Engineer: The target is rat growth/differentiation factor 15, and the site is a stretch of strands and their neighbouring loops. The binder is an antibody Fv, with its heavy chain (HC) and light chain (LC) each numbered sequentially.

Target: SAHLHPRDSCPLGPGRCCHLETVQATLEDLGWSDWVLSPRQLQLSMCVGECPHLYRSANTHALIKARLHGLQPDRVPAPCCVPSSYTPVVLMHRTDSGVSLQTYDDLVAQGCHCA

Starting Fv: VH: QVQLVQSGAEVKKPGASVKVSCKASGYTSTKYVNNWMRQAPGQGLEWMGWIISPYAQTTYADKFQGRVTFTLDTSISTAYMELSRLRSDDTAVYYCARTPIDDSGFNMDYWGQGTLVTVSS VL: DVVMTQSPLSLPVTLGQPASISCRSSQSLLRGSGKNLLHWYLQKPGQSPQLLIYLASNRASGVPDRFSGSGSGTDFTLKISRVEAEDVGVYYCMQIAYVPLTFGQGTKLEIK

This is the structural model for those sequences.
Amino acid sequence: SAHLHPRDSCPLGPGRCCHLETVQATLEDLGWSDWVLSPRQLQLSMCVGECPHLYRSANTHALIKARLHGLQPDRVPAPCCVPSSYTPVVLMHRTDSGVSLQTYDDLVAQGCHCA
Amino acid sequence: QVQLVQSGAEVKKPGASVKVSCKASGYTSTKYVNNWMRQAPGQGLEWMGWIISPYAQTTYADKFQGRVTFTLDTSISTAYMELSRLRSDDTAVYYCARTPIDDSGFNMDYWGQGTLVTVSS
Amino acid sequence: DVVMTQSPLSLPVTLGQPASISCRSSQSLLRGSGKNLLHWYLQKPGQSPQLLIYLASNRASGVPDRFSGSGSGTDFTLKISRVEAEDVGVYYCMQIAYVPLTFGQGTKLEIK
Repeated sequence: SAHLHPRDSCPLGPGRCCHLETVQATLEDLGWSDWVLSPRQLQLSMCVGECPHLYRSANTHALIKARLHGLQPDRVPAPCCVPSSYTPVVLMHRTDSGVSLQTYDDLVAQGCHCA
Repeated sequence: QVQLVQSGAEVKKPGASVKVSCKASGYTSTKYVNNWMRQAPGQGLEWMGWIISPYAQTTYADKFQGRVTFTLDTSISTAYMELSRLRSDDTAVYYCARTPIDDSGFNMDYWGQGTLVTVSS
Repeated sequence: DVVMTQSPLSLPVTLGQPASISCRSSQSLLRGSGKNLLHWYLQKPGQSPQLLIYLASNRASGVPDRFSGSGSGTDFTLKISRVEAEDVGVYYCMQIAYVPLTFGQGTKLEIK
């Protein structure tokens, strides 16, 4: 809509706004050592950063939320940086029946937006 | 019926690389694990690692980390294993074996016929 | 890495007699699942390995009932109640409880 104009560039400067950042985590870090066999480390892409006014809003609700936060910051919080899409990851883990390879469709972020 | 057909025997010099292919036919599943094993002449089986189709997610045994690369070409149902900086003790028959993605215990039900790689000066 | 140790490494057997192969792991293969994460493979002369027993005690499809697997934790046994000529080959145990997956050294069964 012509009346809903999400912001595509970061007004806070490079690296400050909602973006994808890679983090390495071990099974021990996640508390999964007792049931996950492989991989022993995960390269996790995470959404991090700030969501300034109208920046990369996920949908119409997020645009309204951002606007209302600007008007009523005590009542309406700013949008949060969250995943917009994910990359599948396969874990090898123990089950009651033995060992399974399980695909997780929502474990690793592939894109980010403000909601 | 499922068949795994590997590329033919190869003779290589020390320091070279070899790439072995493993083509699957007779199945319709898009999700599976391609395991790679090797067996030196007169020796036992050794697991080298796997690659998971279609995501190309790999796991390598530590012994081969840095020398082996697994890849996939899902358009032709083919997995590849490339081993670099070959030494004479890399002379072996190399096998691919397929495991379905299910909770049946990680069985290697289908094996290729093997590819002899001979490394000699 | 989990070390899998088979004994004997060479097993000459008279036709019709029983055979027993031992496999011991350096770590328990009963990793909280209630299942022993160990498989047995047979590699007949000139052939690729074939699955014989999965999860310690379950026969794979088409495997005769003269083959049986038993054991738990770190100690496992494959038994053949009456050896036939077609049973000649090298038997391997393999653990799937830990990555990297590891095989035993193999037990060569021969008819004497």

Analyst: Every structure and outcome here comes from prediction, with no affinity measured. Each candidate is compared with the template, the best design so far.

Engineer: What does HC S104D + LC R31W do, in CDR-H3 and CDR-L1?

Analyst: It is predicted to impair binding. The serine grazes target V99, while the arginine lies against target L37 and R94. Tryptophan removes a like-charge pairing, but the candidate cannot be placed reliably, so the cause is unclear.

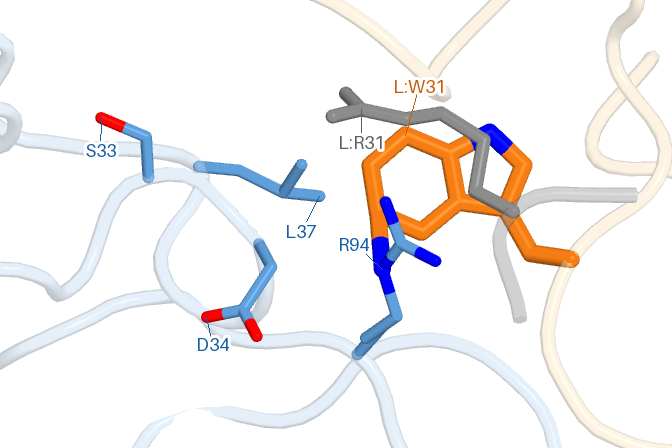
LC R31W near target L37 and R94, with the old side chain gray, the new one orange and target residues blue. The close-ups each come from a single predicted structure, whose polar contacts are dashed; the description keeps to bonds found in a majority of the models.

Engineer: And HC I101L + LC K35V, in the same loops?

Analyst: Computed binding goes down. The isoleucine rests on target L101, and the lysine on target S97 and G98. Valine may lack the reach, though the new pose is too uncertain to tell.

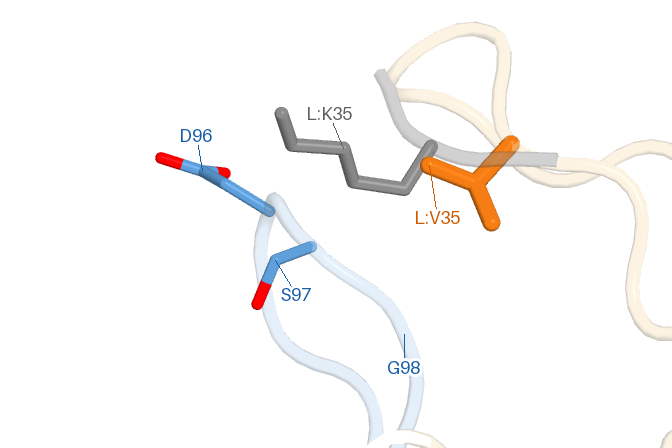
LC K35V near target D96, S97 and G98.

Engineer: What about HC D102G + LC R31W?

Analyst: Computed binding holds about level. Glycine makes backbone hydrogen bonds to target S100 and L101, which aspartate only brushes. Tryptophan keeps arginine's packing but loses its backbone bond to target R94. Packing lost elsewhere, on target V90 and L101, may offset the gains.

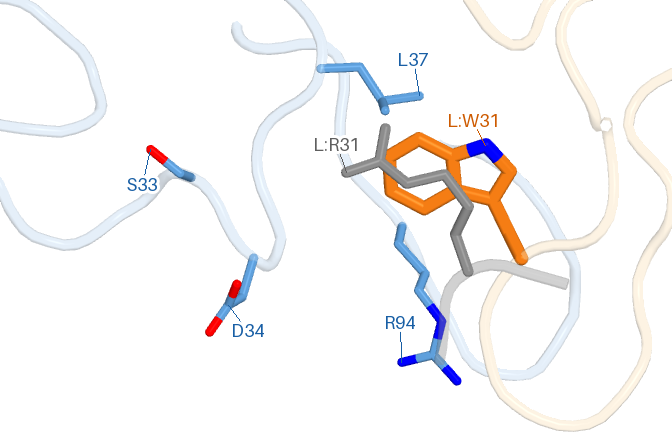
LC R31W beside target D34, L37 and R94.

Engineer: How does HC M108F + LC K35V fare?

Analyst: It is less likely to bind, by the model. The CDR-H3 methionine has no lasting target contact, and no dependable pose emerges. Losing the lysine's contact with the target loop is a plausible cause.

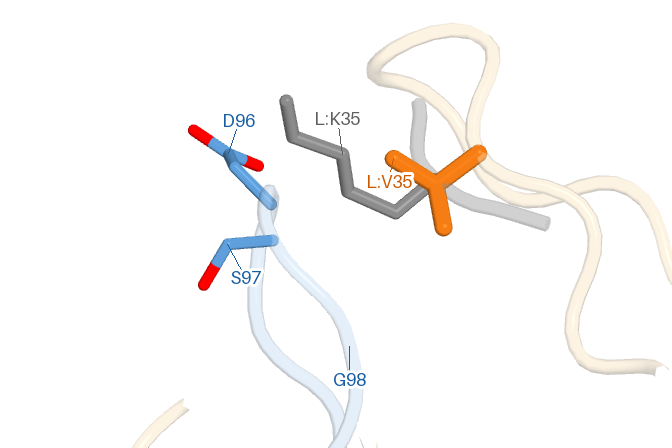
LC K35V beside target D96, S97 and G98.

Engineer: What of HC Q57F + HC D103N + LC L37F, spanning CDR-H2, CDR-H3 and CDR-L1?

Analyst: That is expected to hurt badly. HC Q57 hydrogen-bonds to the backbone of target V90, which a phenylalanine side chain cannot do. HC D103 bonds through its backbone to target S97, and LC L37 fits against target G98 and V99. Without a reliable pose, the blame cannot be divided.

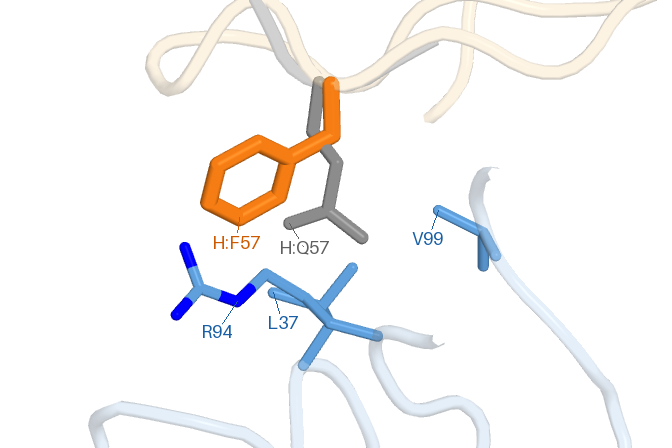
HC Q57F with target L37, R94 and V99, the old binder laid onto the new pose.

Engineer: What happens with HC D102G + HC S104D + LC R31W?

Analyst: It is about as likely to bind as the template, by the model. Glycine pairs backbones with target L101 and the new aspartate hydrogen-bonds to target S97, where both old residues make only faint contact. Tryptophan stays against target R94 and reaches target G98, but gives up arginine's packing against target L37 and backbone bond to target R94. Since the other two substitutions lower computed binding without it, the glycine seems to offset their cost, perhaps by letting CDR-H3 flex.

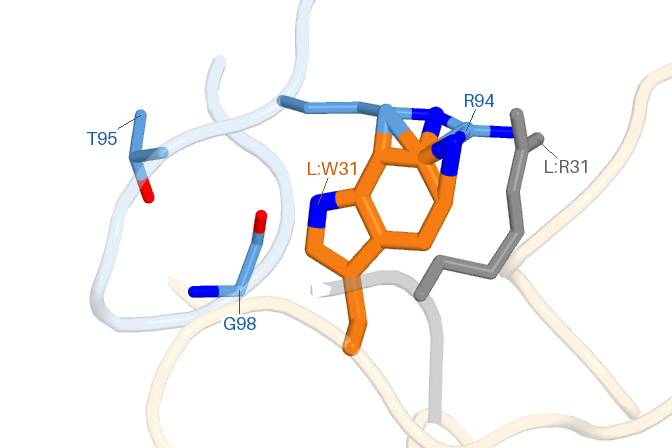
LC R31W with target R94, T95 and G98, the old binder laid onto the new pose.

Engineer: And HC D103S + HC G105E, both in CDR-H3?

Analyst: Predicted binding is about the same. Serine loses the backbone bond to target S97, and glutamate, like glycine, hardly reaches target V99. HC I101 trades one hydrophobic partner, target L101, for another, target V90.

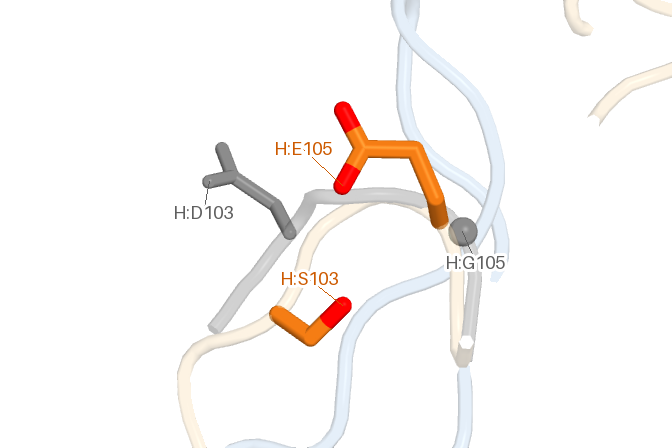
HC D103S + HC G105E, with the old binder laid onto the new pose and no target residue near enough to draw.

Engineer: What does HC I101Y + HC D103Y do?

Analyst: It is predicted to improve binding and becomes the template. HC Y101 covers both target V90 and L101, where isoleucine reaches only the latter, so wider hydrophobic burial may explain the gain. HC Y103 gives up the bond to target S97, while HC S104 gains a backbone pairing with target V99.

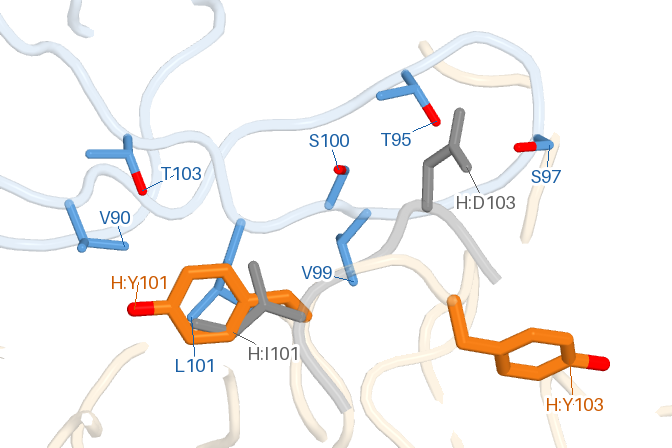
HC I101Y + HC D103Y near target V90, S97, V99 and L101.

Engineer: How about HC Y103S + HC M108F?

Analyst: Computed binding goes up slightly, and both substitutions enter the template. Either residue at HC 103 only skims target V99, HC 108 still has no steady contact, and HC S104 loses its backbone pairing. The contacts do not explain the gain.

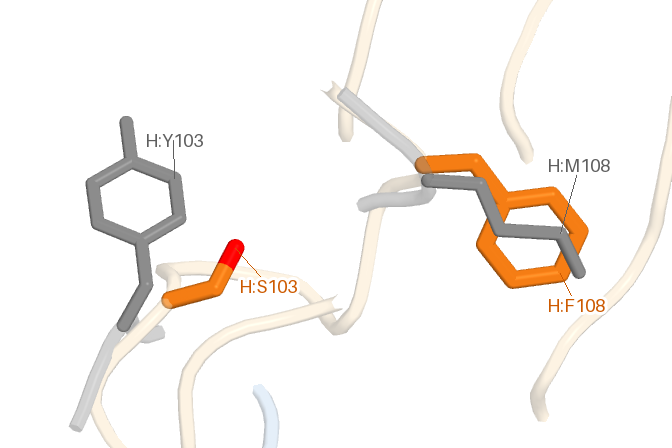
HC Y103S + HC M108F, with no target residue close enough to draw.

Engineer: And restoring two starting residues with HC Y101I + HC S103D?

Analyst: That is predicted to diminish binding. Isoleucine still touches target L101 but loses the backbone pairing with it and the packing against target V90. Aspartate's backbone bonds to target S97 and G98 apparently do not compensate.

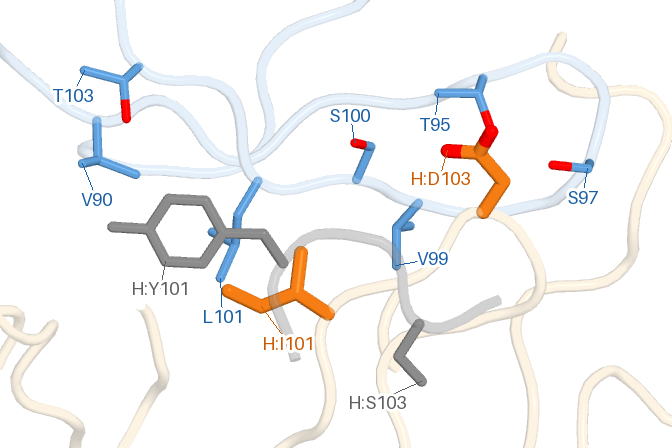
HC Y101I + HC S103D near target V90, S97 and L101.

Engineer: What about HC P54F + HC S104D, in CDR-H2 and CDR-H3?

Analyst: It is far less likely to bind, by the model. Phenylalanine reaches target V90, unlike proline, and aspartate pairs backbones with target V99. However, HC Y101 leaves target V90, while HC I52 and HC F106 leave target L101. The new ring may displace existing packing.

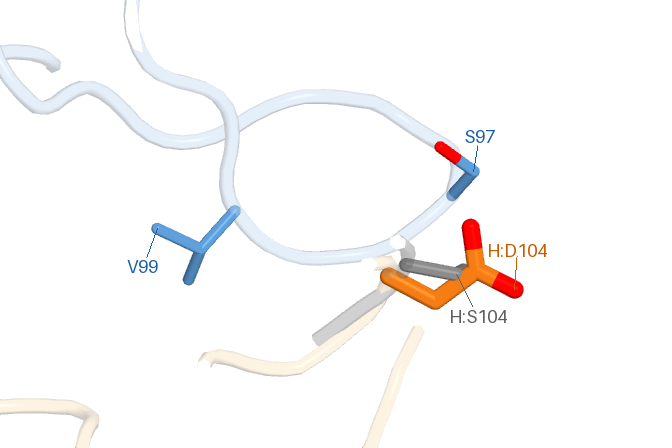
HC S104D near target S97 and V99.

Engineer: And HC K31N + LC V99Q, in CDR-H1 and CDR-L3?

Analyst: Little change in binding is expected, so the template stays. Asparagine drops a faint contact with target T103, and glutamine turns a glancing contact with target S38 into a hydrogen bond.

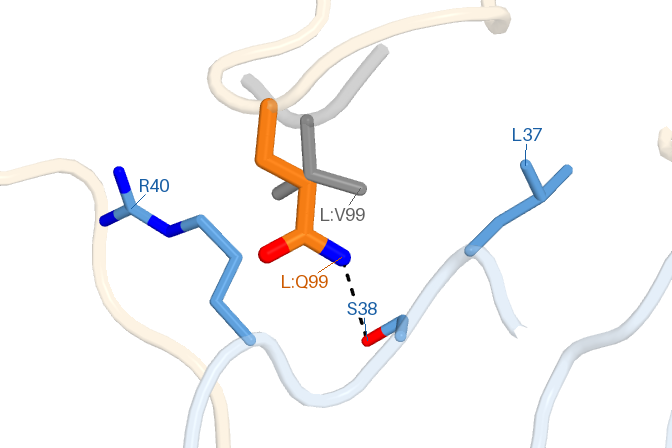
LC V99Q near target L37, S38 and R40.

Engineer: How does HC A56G + LC K35V do?

Analyst: It is expected to hurt. Valine keeps target S97 but loses target G98. HC 56, in CDR-H2, has no steady contact either way, yet HC W50 and HC I52 lose packing, perhaps because glycine loosens their loop.

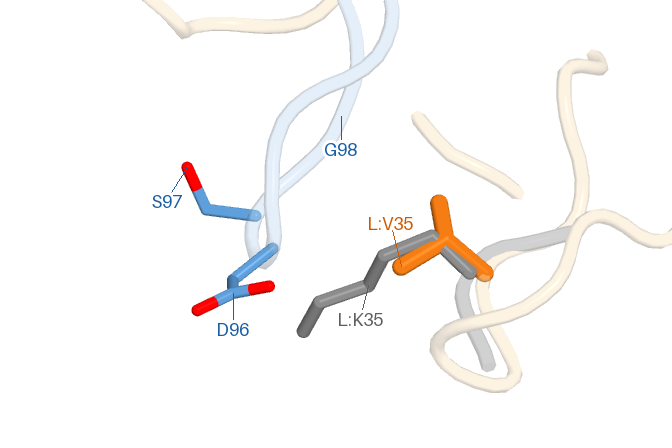
LC K35V with target D96, S97 and G98.

Engineer: What of HC Y101L + HC S104D + LC R31W?

Analyst: It is predicted to boost binding, and all three carry forward. Leucine still spans target V90 and L101, and aspartate hydrogen-bonds to target S97, which serine only brushes. Tryptophan lies against target R94 without arginine's like charge and bonds to the backbone of target T95. The latter two substitutions together lower computed binding in the starting design, so context seems to matter.

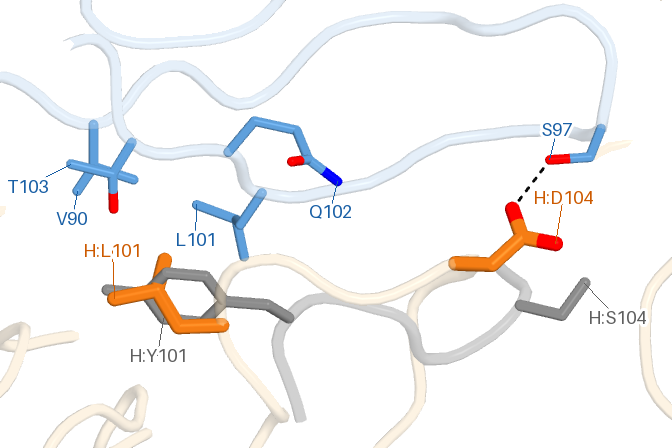
HC Y101L + HC S104D near target V90, S97 and L101.

Engineer: And HC I52V + HC D102G?

Analyst: Computed binding goes down sharply. Valine still meets target V90, but HC L101 no longer does. Glycine makes backbone bonds along the strand yet loses aspartate's hydrogen bonds to target T103. Those are absent from the starting design, which may explain why glycine is tolerated there.

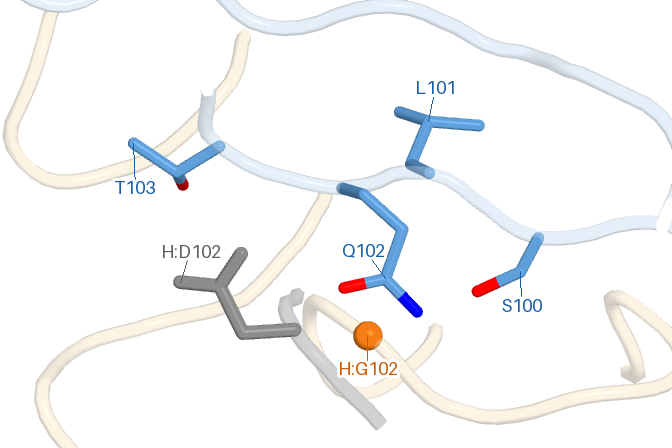
HC D102G near target S100, L101, Q102 and T103.

Engineer: What about HC N34I + HC G105E?

Analyst: It is predicted to impair binding greatly. HC 34, in CDR-H1, has no steady target contact before or after, and glutamate only grazes target V99. The effect looks indirect: HC L101 loses target V90, and HC D102 loses its bonds to target T103.

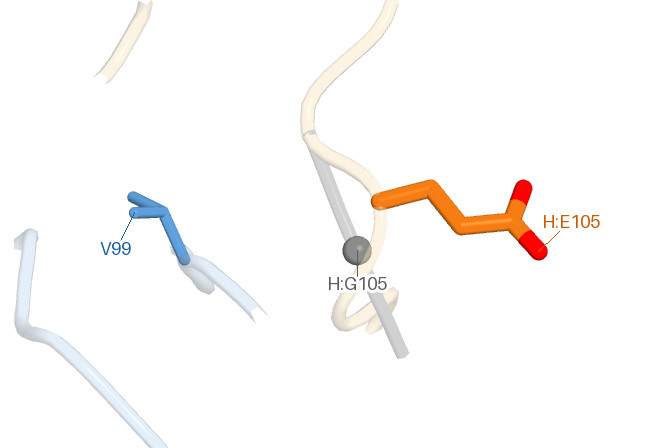
HC G105E near target V99.

Engineer: Which design is best overall?

Analyst: The one carrying HC I101L + HC D103S + HC S104D + HC M108F + LC R31W. By the model, it is far more likely to bind than the start, with moderate confidence in its interface.

Final Fv: VH: QVQLVQSGAEVKKPGASVKVSCKASGYTSTKYVNNWMRQAPGQGLEWMGWIISPYAQTTYADKFQGRVTFTLDTSISTAYMELSRLRSDDTAVYYCARTPLDSDGFNFDYWGQGTLVTVSS VL: DVVMTQSPLSLPVTLGQPASISCRSSQSLLWGSGKNLLHWYLQKPGQSPQLLIYLASNRASGVPDRFSGSGSGTDFTLKISRVEAEDVGVYYCMQIAYVPLTFGQGTKLEIK

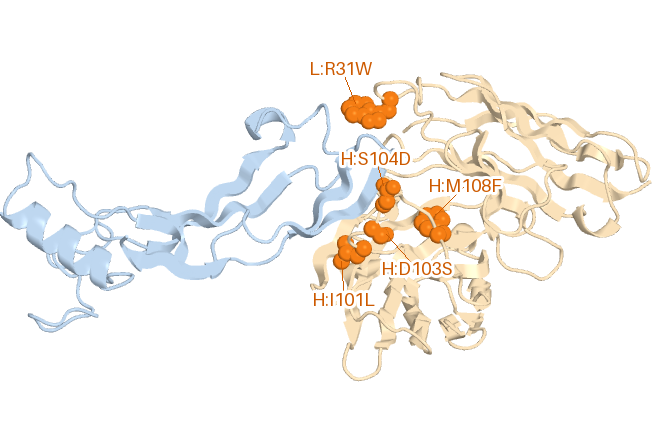
The whole final complex, with the target pale blue, the binder pale orange and side chains that differ from the start as orange spheres.

Engineer: So what does this target want from a binder?

Analyst: The predictions favor hydrophobic cover over target V90, M92 and L101, supplied by HC W50, I52, Y55 and F106, plus a leucine or tyrosine at HC 101 spanning target V90 and L101. Around that patch they favor hydrogen-bonding side chains: HC Q57 to the backbone of target V90, HC D102 to target T103, and HC D104 to target S97. At the target loop, they favor keeping the long LC K35 and, with the final CDR-H3, an aromatic LC W31 against target R94.

They disfavor candidates with valine at LC 35 or new rings at HC 54, HC 57 or LC 37, and those that pull HC 101 off target V90. Because the substitutions come in groups, each single-position preference remains an inference.